# Mutations in a helical minibinder against ribosome-recycling factor

A loop tryptophan, with a glutamate beside it, marks the site studied here on the ribosome-recycling factor of Clostridium perfringens. The site also includes a pair of adjacent tyrosines, one on a strand and one in a loop, and a short stretch of helix. The binder was a 66-residue minibinder.

Target sequence: MIKDVIKKSEEKMNKTINSLNSELATMKAGRANPTMLDRIQVEYYGSMCPLNQVANVSSPEPRLLVITPWEKPMLKEIEKAILKSDLGINPNNDGTIIRLLVPELTEETRKNLVKNVKKVGEQAKVAIRSIRKDANDKVKNFKKEGTITEDEMKKGEDDIQKVTDKFVKEIDTIVAAKEKEIMSI

Starting binder sequence: SIFEKFNKEELREILEVFEETHQEYIESFLELLKSGDASESVVDFYRNLLKQLADIIKEIRRLIAQ

The predicted pose of the binder on its target:
């Protein structure tokens, strides 16, 4: 009874963590990252291949992507694919490599991202605390029904609090990591 | 071509096999190029093979579409 309440509460708290991570992943980085090109497809021998399969993609400087194809003739196909994409960056093709200059985030945009990360983190904590309240209410109801003792209820509430504290700390860790990522751009 | 004797359902099954095989060879060739270890003769073999498979796939797709 109490173990099942705690188990189901942990499942809901994990879903809250997954939702937090998904939402933070949608927030733009202003730094050049090879993963920016992950959805670009390039024609190769009549088939569509991911750009990163036909070329090496690196970021030697914070706002620079360098694309080096395994075969030089692919430069034109890669350039074409980038121009057709919604990336919004004009490729510079020098006959050997393609360079992409990624625009810098404004200070205002950076501040707004940090503010949004904090907001989403606090919303996740509210969800965690709501799950704790529902779990505690169920345990109290078991005692009220006579199914458990008062000592068992107090132990259950303590165990629910320990689980809650674990997930709140996890949220703090996730938020701090995302803030650090944004501040290093 | 030898594919003209097949109906469209048979051609779609054959196409799937050729597309899978072509993709596997593309992946193998790109890994070989990435490694930097390929001899010129091996590279020429793969280029010829991939071109032939691309042409076969194009022909099968044409027959399905008519």
């Amino acid at each position: 009874m109490i173990k099942d309440v705690i188990k189901k509460s942990e499942e809901k708290m994990n879903k809250t963590i997954n939702s937090l991570n998904s939402e933070l992943a949608t927030m733009k980085a202003g730094r050049a990252n090879p993963t920016m090109l992950d959805r670009i497809q390039v024609e190769y021998y009549g088939s569509m291949c991911p750009l990163n399969q036909v070329a090496n993609v690196s970021s030697p400087e914070p706002r620079l992507l360098v694309i080096t194809p395994w075969e030089k003739p692919m430069l034109k196909e890669i350039e074409k694919a980038i121009l057709k994409s919604d990336l919004g960056i004009n490729p510079n093709n020098d006959g050997t490599i393609i360079r992409l200059l990624v625009p810098e985030l404004t200070e205002e945009t950076r501040k707004n991202l940090v503010k949004n990360v904090k907001k989403v983190g606090e919303q996740a904590k509210v969800a965690i605390r709501s799950i704790r309240k529902d779990a505690n209410d169920k345990v109290k109801n078991f005692k009220k029904e006579g199914t458990i003792t008062e000592d068992e209820m107090k132990k259950g509430e303590d165990d629910i609090q320990k689980v809650t504290d674990k997930f709140v700390k996890e949220i703090d860790t996730i938020v701090a990591a995302k803030e650090k990522e944004i501040m290093s751009i | 071509s030898i594919f003209e004797k097949f109906n469209k359902e048979e051609l779609r099954e054959i196409l799937e096999v050729f597309e899978e095989t072509h993709q596997e060879y593309i992946e193998s060739f790109l890994e070989l190029l990435k490694s930097g270890d390929a001899s010129e003769s091996v590279v020429d073999f793969y280029r010829n093979l991939l071109k032939q498979l691309a042409d076969i796939i194009k022909e099968i797709r044409r027959l399905i579409a008519q």

All structures and changes in binding came from a computational model that scored predicted interfaces, and none was measured.

At the start, the binder's first helix ran along the target's Tyr44, Tyr45, Gln53, Val54, Trp70 and Glu71, while its second helix met Tyr45 and Glu71. Each design was made from the running best, initially the starting sequence, and compared with it.

## E19Q and Q23R

On the binder's first helix, Glu19 had no steady target contact, and Gln23 only grazed the target's Ser47 and Gln53. With E19Q and Q23R, the design ranked worse. Neither new side chain found a lasting partner. Losing such faint contacts hardly explains the result, although the pair also made the binder more positive.

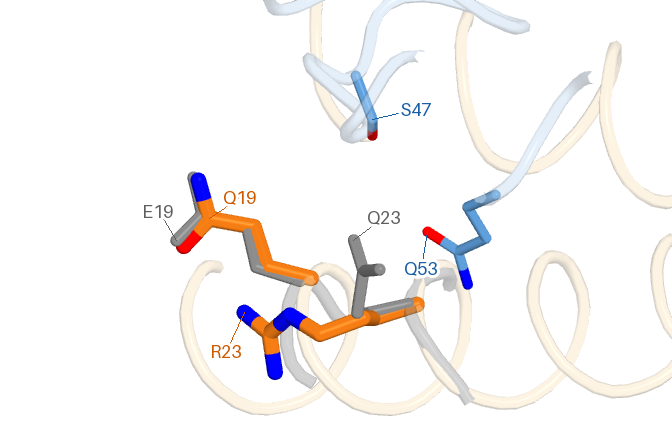
Q23R and E19Q near the target's Ser47 and Gln53, with old side chains in gray, new ones in orange and target residues in blue. These views use one predicted model apiece and draw its polar contacts as dashes; a bond that most other predictions lack is treated as absent in the text.

## H22Y and L30H

The binder's His22 hydrogen-bonded to the backbone of target Tyr45, and Leu30 lay against the target's Tyr44, Gln53 and Val54. After H22Y and L30H, the modelled interface deteriorated sharply. The binder could no longer be placed with confidence. A polar ring may have suited the largely hydrophobic patch poorly, or tyrosine may have been too long for the backbone bond.

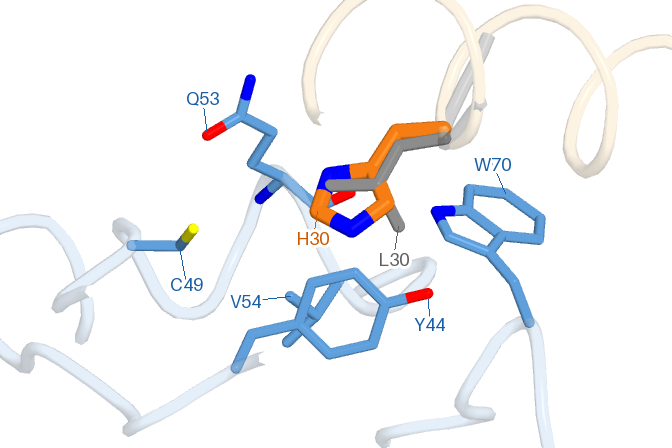
L30H laid onto the earlier design's pose, with the target's Tyr44, Cys49, Gln53, Val54 and Trp70.

## H22N and A54S

H22N replaced the same histidine, while A54S changed a second-helix alanine that just brushed target Tyr45. The modelled interaction got stronger, and this design became the running best. Asn22 kept the backbone bond and added one to target Ser47, while the binder's Ser54 settled against Tyr45. A compact amide probably fitted this polar turn well, but either mutation could have supplied the gain.

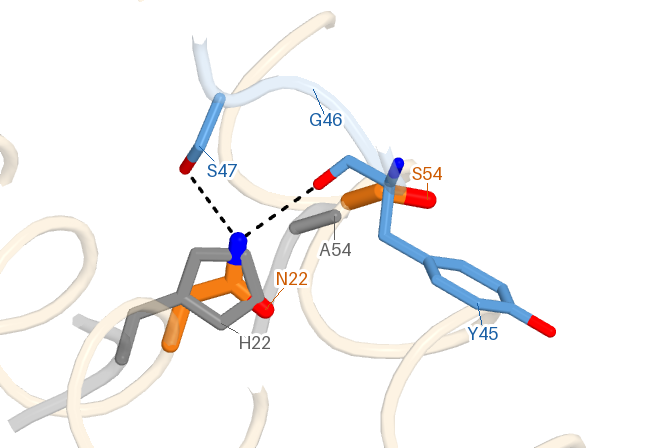
H22N and A54S beside the target's Tyr45, Gly46 and Ser47.

## L50I and S54A

Leu50 and Ser54 of the binder's second helix both rested on target Tyr45. Combining L50I with S54A was predicted to destabilize the complex greatly, and no reliable pose emerged. Alanine had been compatible with a pose in the starting design, so suspicion fell on isoleucine, whose branch near the backbone may have fitted the ring badly. It was not tested alone.

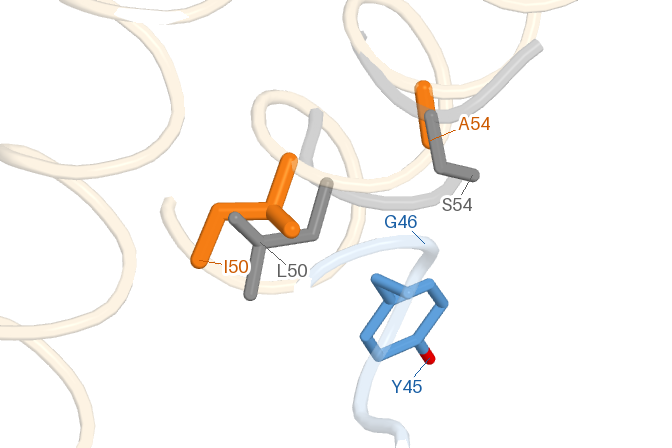
S54A and L50I with the target's Tyr45 and Gly46.

## E24K and K51R

The binder's Glu24, on the first helix, had no regular target partner, and Lys51, on the second, lightly touched target Tyr45. With E24K and K51R the modelled interface improved, and both were carried forward. Lys24 stayed clear of the target and Arg51 remained marginal, so the contacts did not explain the gain.

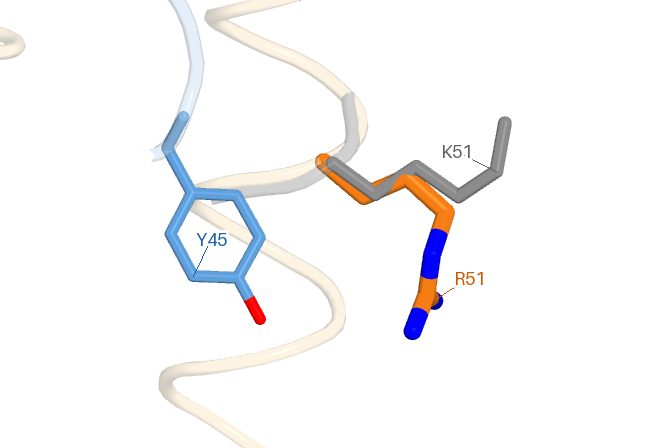
K51R next to the target's Tyr45.

## I26K and L30I

In the running best, binder Ile26 packed against target Tyr44 and Tyr45, and Leu30 against Tyr44, Gln53 and Val54. I26K with L30I made the modelled interaction weaker. Lys26 still lay on both tyrosines and formed hydrogen bonds to the Tyr44 backbone and Ser47, but binder Asn22 lost its own bonds, and Ile30 no longer reached Val54. The lysine may simply have displaced an existing polar network while the packing thinned.

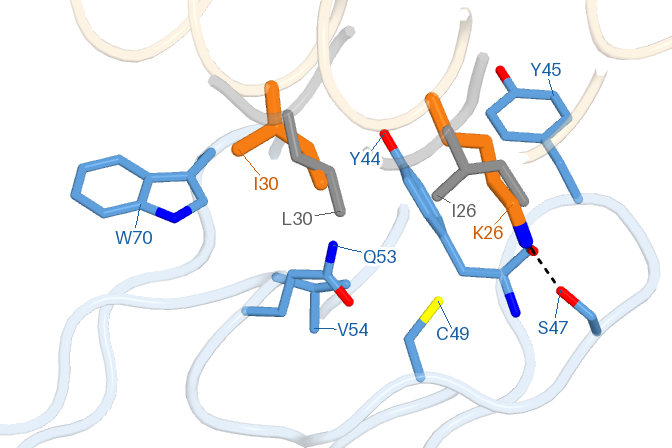
I26K and L30I among the target's Tyr44, Tyr45, Ser47, Cys49, Gln53, Val54 and Trp70.

## L33H and K34R

Near the end of the binder's first helix, Leu33 contacted target Trp70 and Glu71, and Lys34 leaned on Trp70. The design carrying L33H and K34R ranked worse. His33 retained both partners, whereas Arg34 only skimmed Gln53 and Trp70. The tryptophan's broad, nonpolar face was probably less well covered.

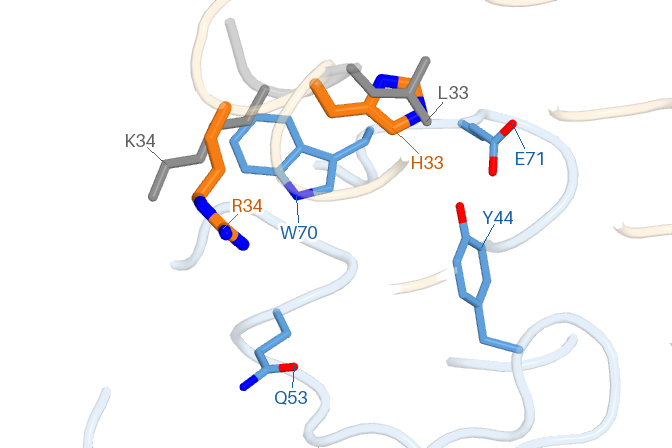
L33H and K34R with the target's Tyr44, Gln53, Trp70 and Glu71.

## L30F and K34Q

L30F enlarged the binder leucine lying on target Tyr44, Gln53 and Val54, and K34Q shortened the side chain on Trp70. The modelled interface deteriorated. Gln34 stayed on the tryptophan, and Phe30 exchanged Gln53 for Trp70. Binder Ile26 shifted from target Tyr45 to Cys49, suggesting that the larger ring may have nudged the helix.

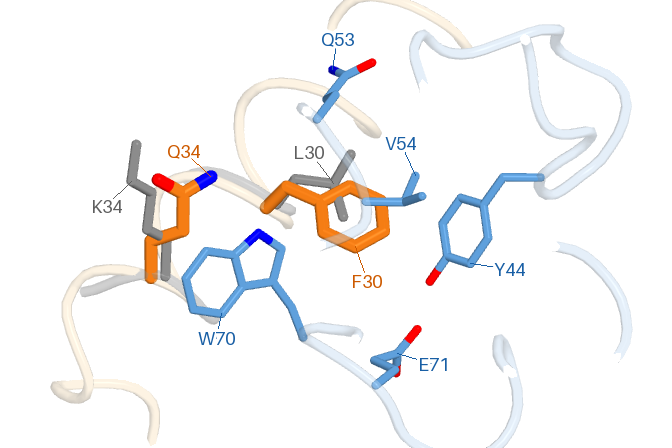
L30F and K34Q near the target's Tyr44, Gln53, Val54, Trp70 and Glu71.

## K34R

K34R was next made alone, replacing the binder lysine that rested on target Trp70. The modelled interaction was essentially unchanged, and the running best kept lysine. Arg34 also lay on the tryptophan, as a long, positive side chain readily can. This pointed to L33H as the likelier cause of the earlier pair's decline.

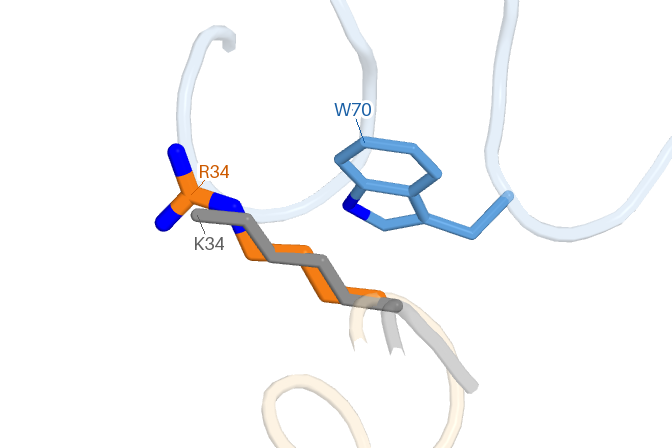
K34R beside the target's Trp70.

## L30F and R61K

The binder's Leu30 sat on target Tyr44, Gln53 and Val54, while Arg61, late in the second helix, hydrogen-bonded to the backbone of target Gly46. Together, L30F and R61K were predicted to destabilize the complex. Phe30 again traded Gln53 for Trp70, binder Ile26 again left Tyr45, and Lys61 made no steady contact. Both the altered packing and the lost bond could have contributed.

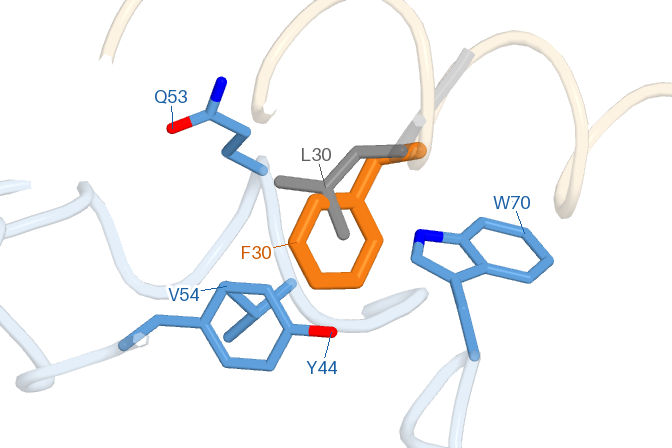
L30F with the target's Tyr44, Gln53, Val54 and Trp70.

## I26H

I26H replaced the binder isoleucine that touched both target Tyr44 and Tyr45. The design ranked far worse, and its placement on the target became uncertain. Lysine had at least kept the packing here, so the flat, polar imidazole may have lacked the aliphatic surface that fitted against the tyrosines.

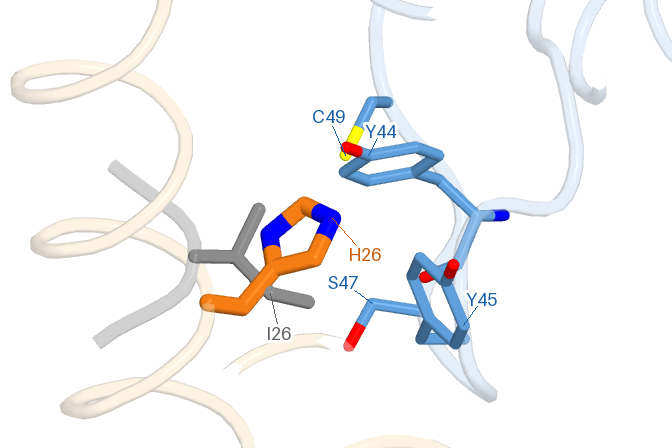
I26H near the target's Tyr44, Tyr45, Ser47 and Cys49.

## K34N

Binder Lys34, lying against target Trp70, was the site of K34N. The modelled interaction got much weaker. Asn34 still touched the tryptophan, so the contacts alone did not account for the drop. Since arginine had been tolerated, length or positive charge may have mattered, and asparagine also favors helices less.

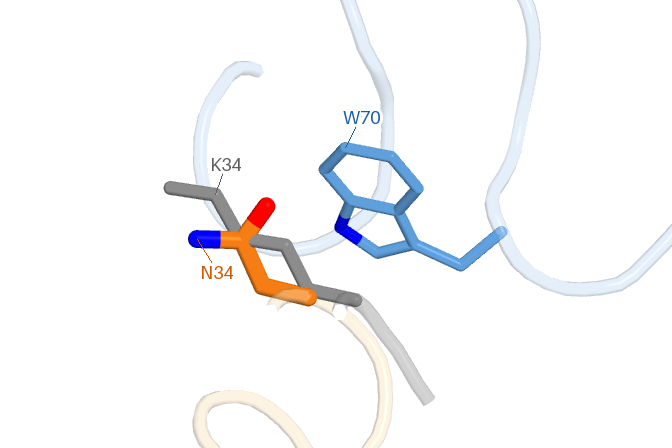
K34N against the target's Trp70.

## Q23Y

Q23Y placed an aromatic ring where binder Gln23 had made only glancing contact with target Ser47. The design ranked about level with the running best and was not kept. Tyr23 formed a hydrogen bond to target Gln53, but at the rim of the interface this may have been worth little more than bonding to water.

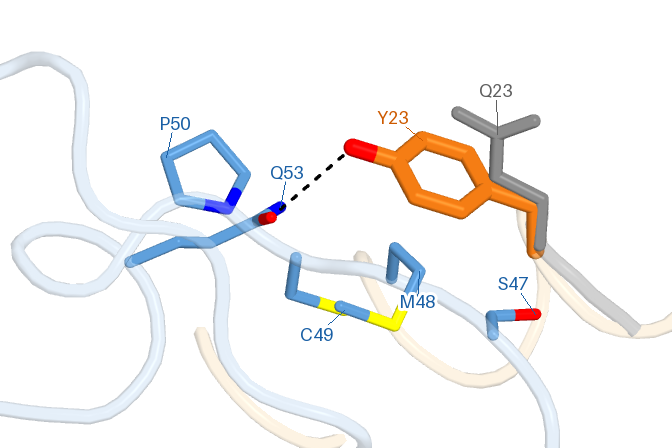
Q23Y with the target's Ser47, Met48, Cys49, Pro50 and Gln53.

## R61I

R61I removed the binder arginine that bonded to the backbone of target Gly46. A large destabilization of the complex was predicted. Ile61, like lysine before it, had no lasting target contact. Arginine's reach and hydrogen-bonding tip probably let it engage a loop that the other side chains missed.

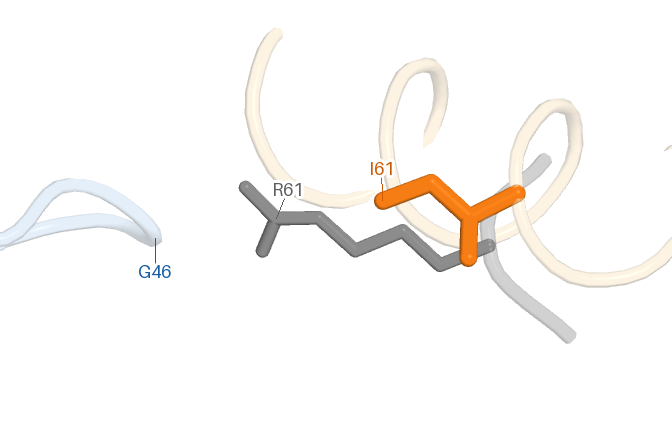
R61I near the target's Gly46.

## F29A and K34I

On the binder's first helix, Phe29 packed against target Tyr44 and Glu71, and Lys34 against Trp70. With F29A and K34I, the modelled interface deteriorated severely. Ile34 stayed on Trp70, but Ala29 lost touch with the target. Elsewhere on the binder, Leu30 left Val54, Leu33 left Trp70, and Ile26 moved from Tyr45 to Cys49. Removing the ring may have unseated the helix, although K34I could have shared the blame.

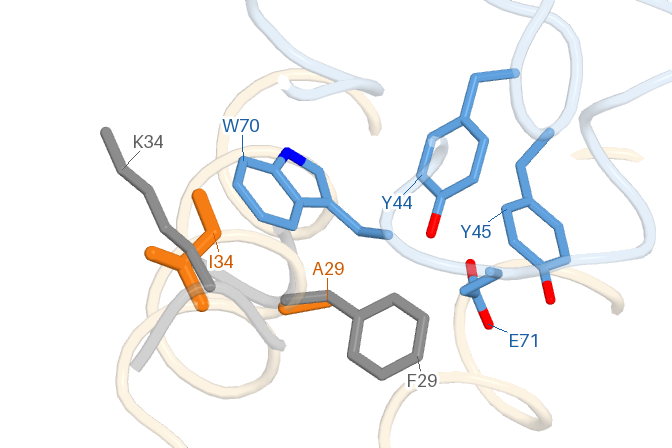
F29A and K34I among the target's Tyr44, Tyr45, Trp70 and Glu71.

## L33T

L33T altered the binder leucine that spanned target Trp70 and Glu71. The modelled interaction became far weaker, with no dependable pose. Threonine is shorter, more polar and less suited to a helix, and it probably could not cover the tryptophan. Histidine's poorer showing here also fitted a preference for a nonpolar side chain.

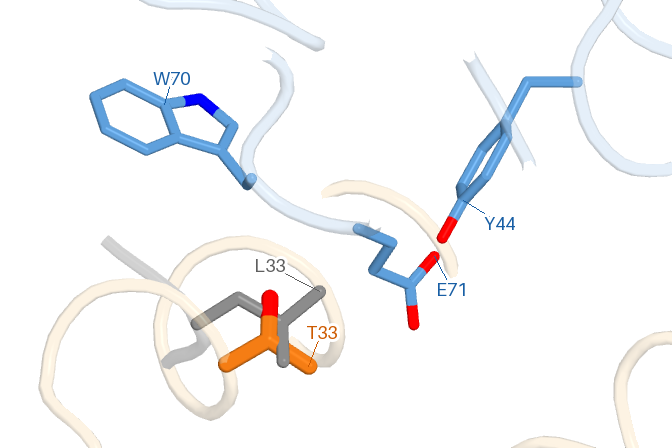
L33T with the target's Tyr44, Trp70 and Glu71.

## R47H

The binder's Arg47, on the second helix, formed a salt bridge with target Glu71. R47H was predicted to stabilize the complex and became the running best. His47 hydrogen-bonded to both Glu71 and Tyr45 and packed against the tyrosine, although binder Ile26 lost its Tyr45 contact. A compact ring linking both target residues may have outweighed a flexible, exposed ion pair.

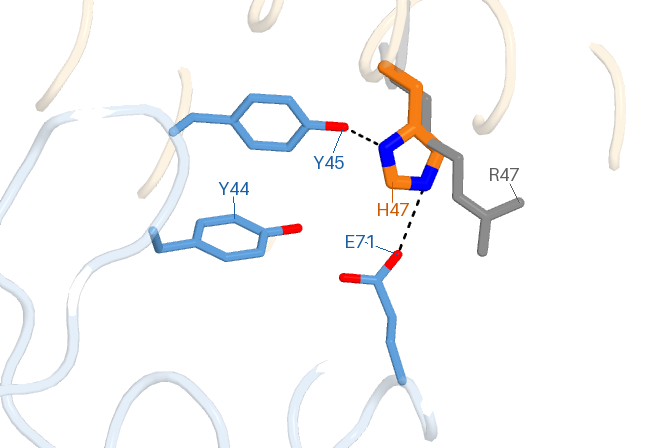
R47H beside the target's Tyr44, Tyr45 and Glu71.

## The final design and what the site favors

The best design overall carried H22N, E24K, R47H, K51R and A54S. It ranked far better than the start, and its interface was predicted with confidence.

Final binder sequence: SIFEKFNKEELREILEVFEETNQKYIESFLELLKSGDASESVVDFYHNLLRQLSDIIKEIRRLIAQ

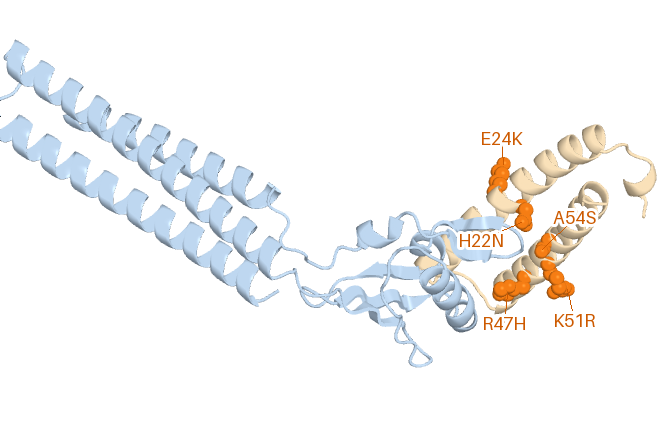
The whole final complex, with the target in pale blue, the binder in pale orange and side chains that differ from the start as orange spheres.

The predictions favored a hydrophobic stripe on the binder's first helix: Ile26 and Phe29 on target Tyr44, Leu30 across Tyr44, Gln53 and Val54, and Leu33 on Trp70 and Glu71. Beside it, binder position 34 was best served by a long, positive side chain, lysine or arginine, against Trp70.

Around target Tyr45, they favored compact polar residues together with a leucine. Binder Asn22 bonded to its backbone, Leu50 and Ser54 packed against it, and His47 linked it to Glu71. Arginine also seemed worth keeping at binder position 61, although its bond to target Gly46 was not among the final design's contacts. Lys24 and Arg51 were favored as a pair, for no clear structural reason.

The predictions argued against polar or small residues in the stripe, and against asparagine at position 34. Changes to Leu30 or Leu50 also fared poorly, though always alongside another mutation. Extra hydrogen bonds brought no predicted benefit when they came at the expense of existing ones, as with Lys26, or sat at the rim, as with Tyr23.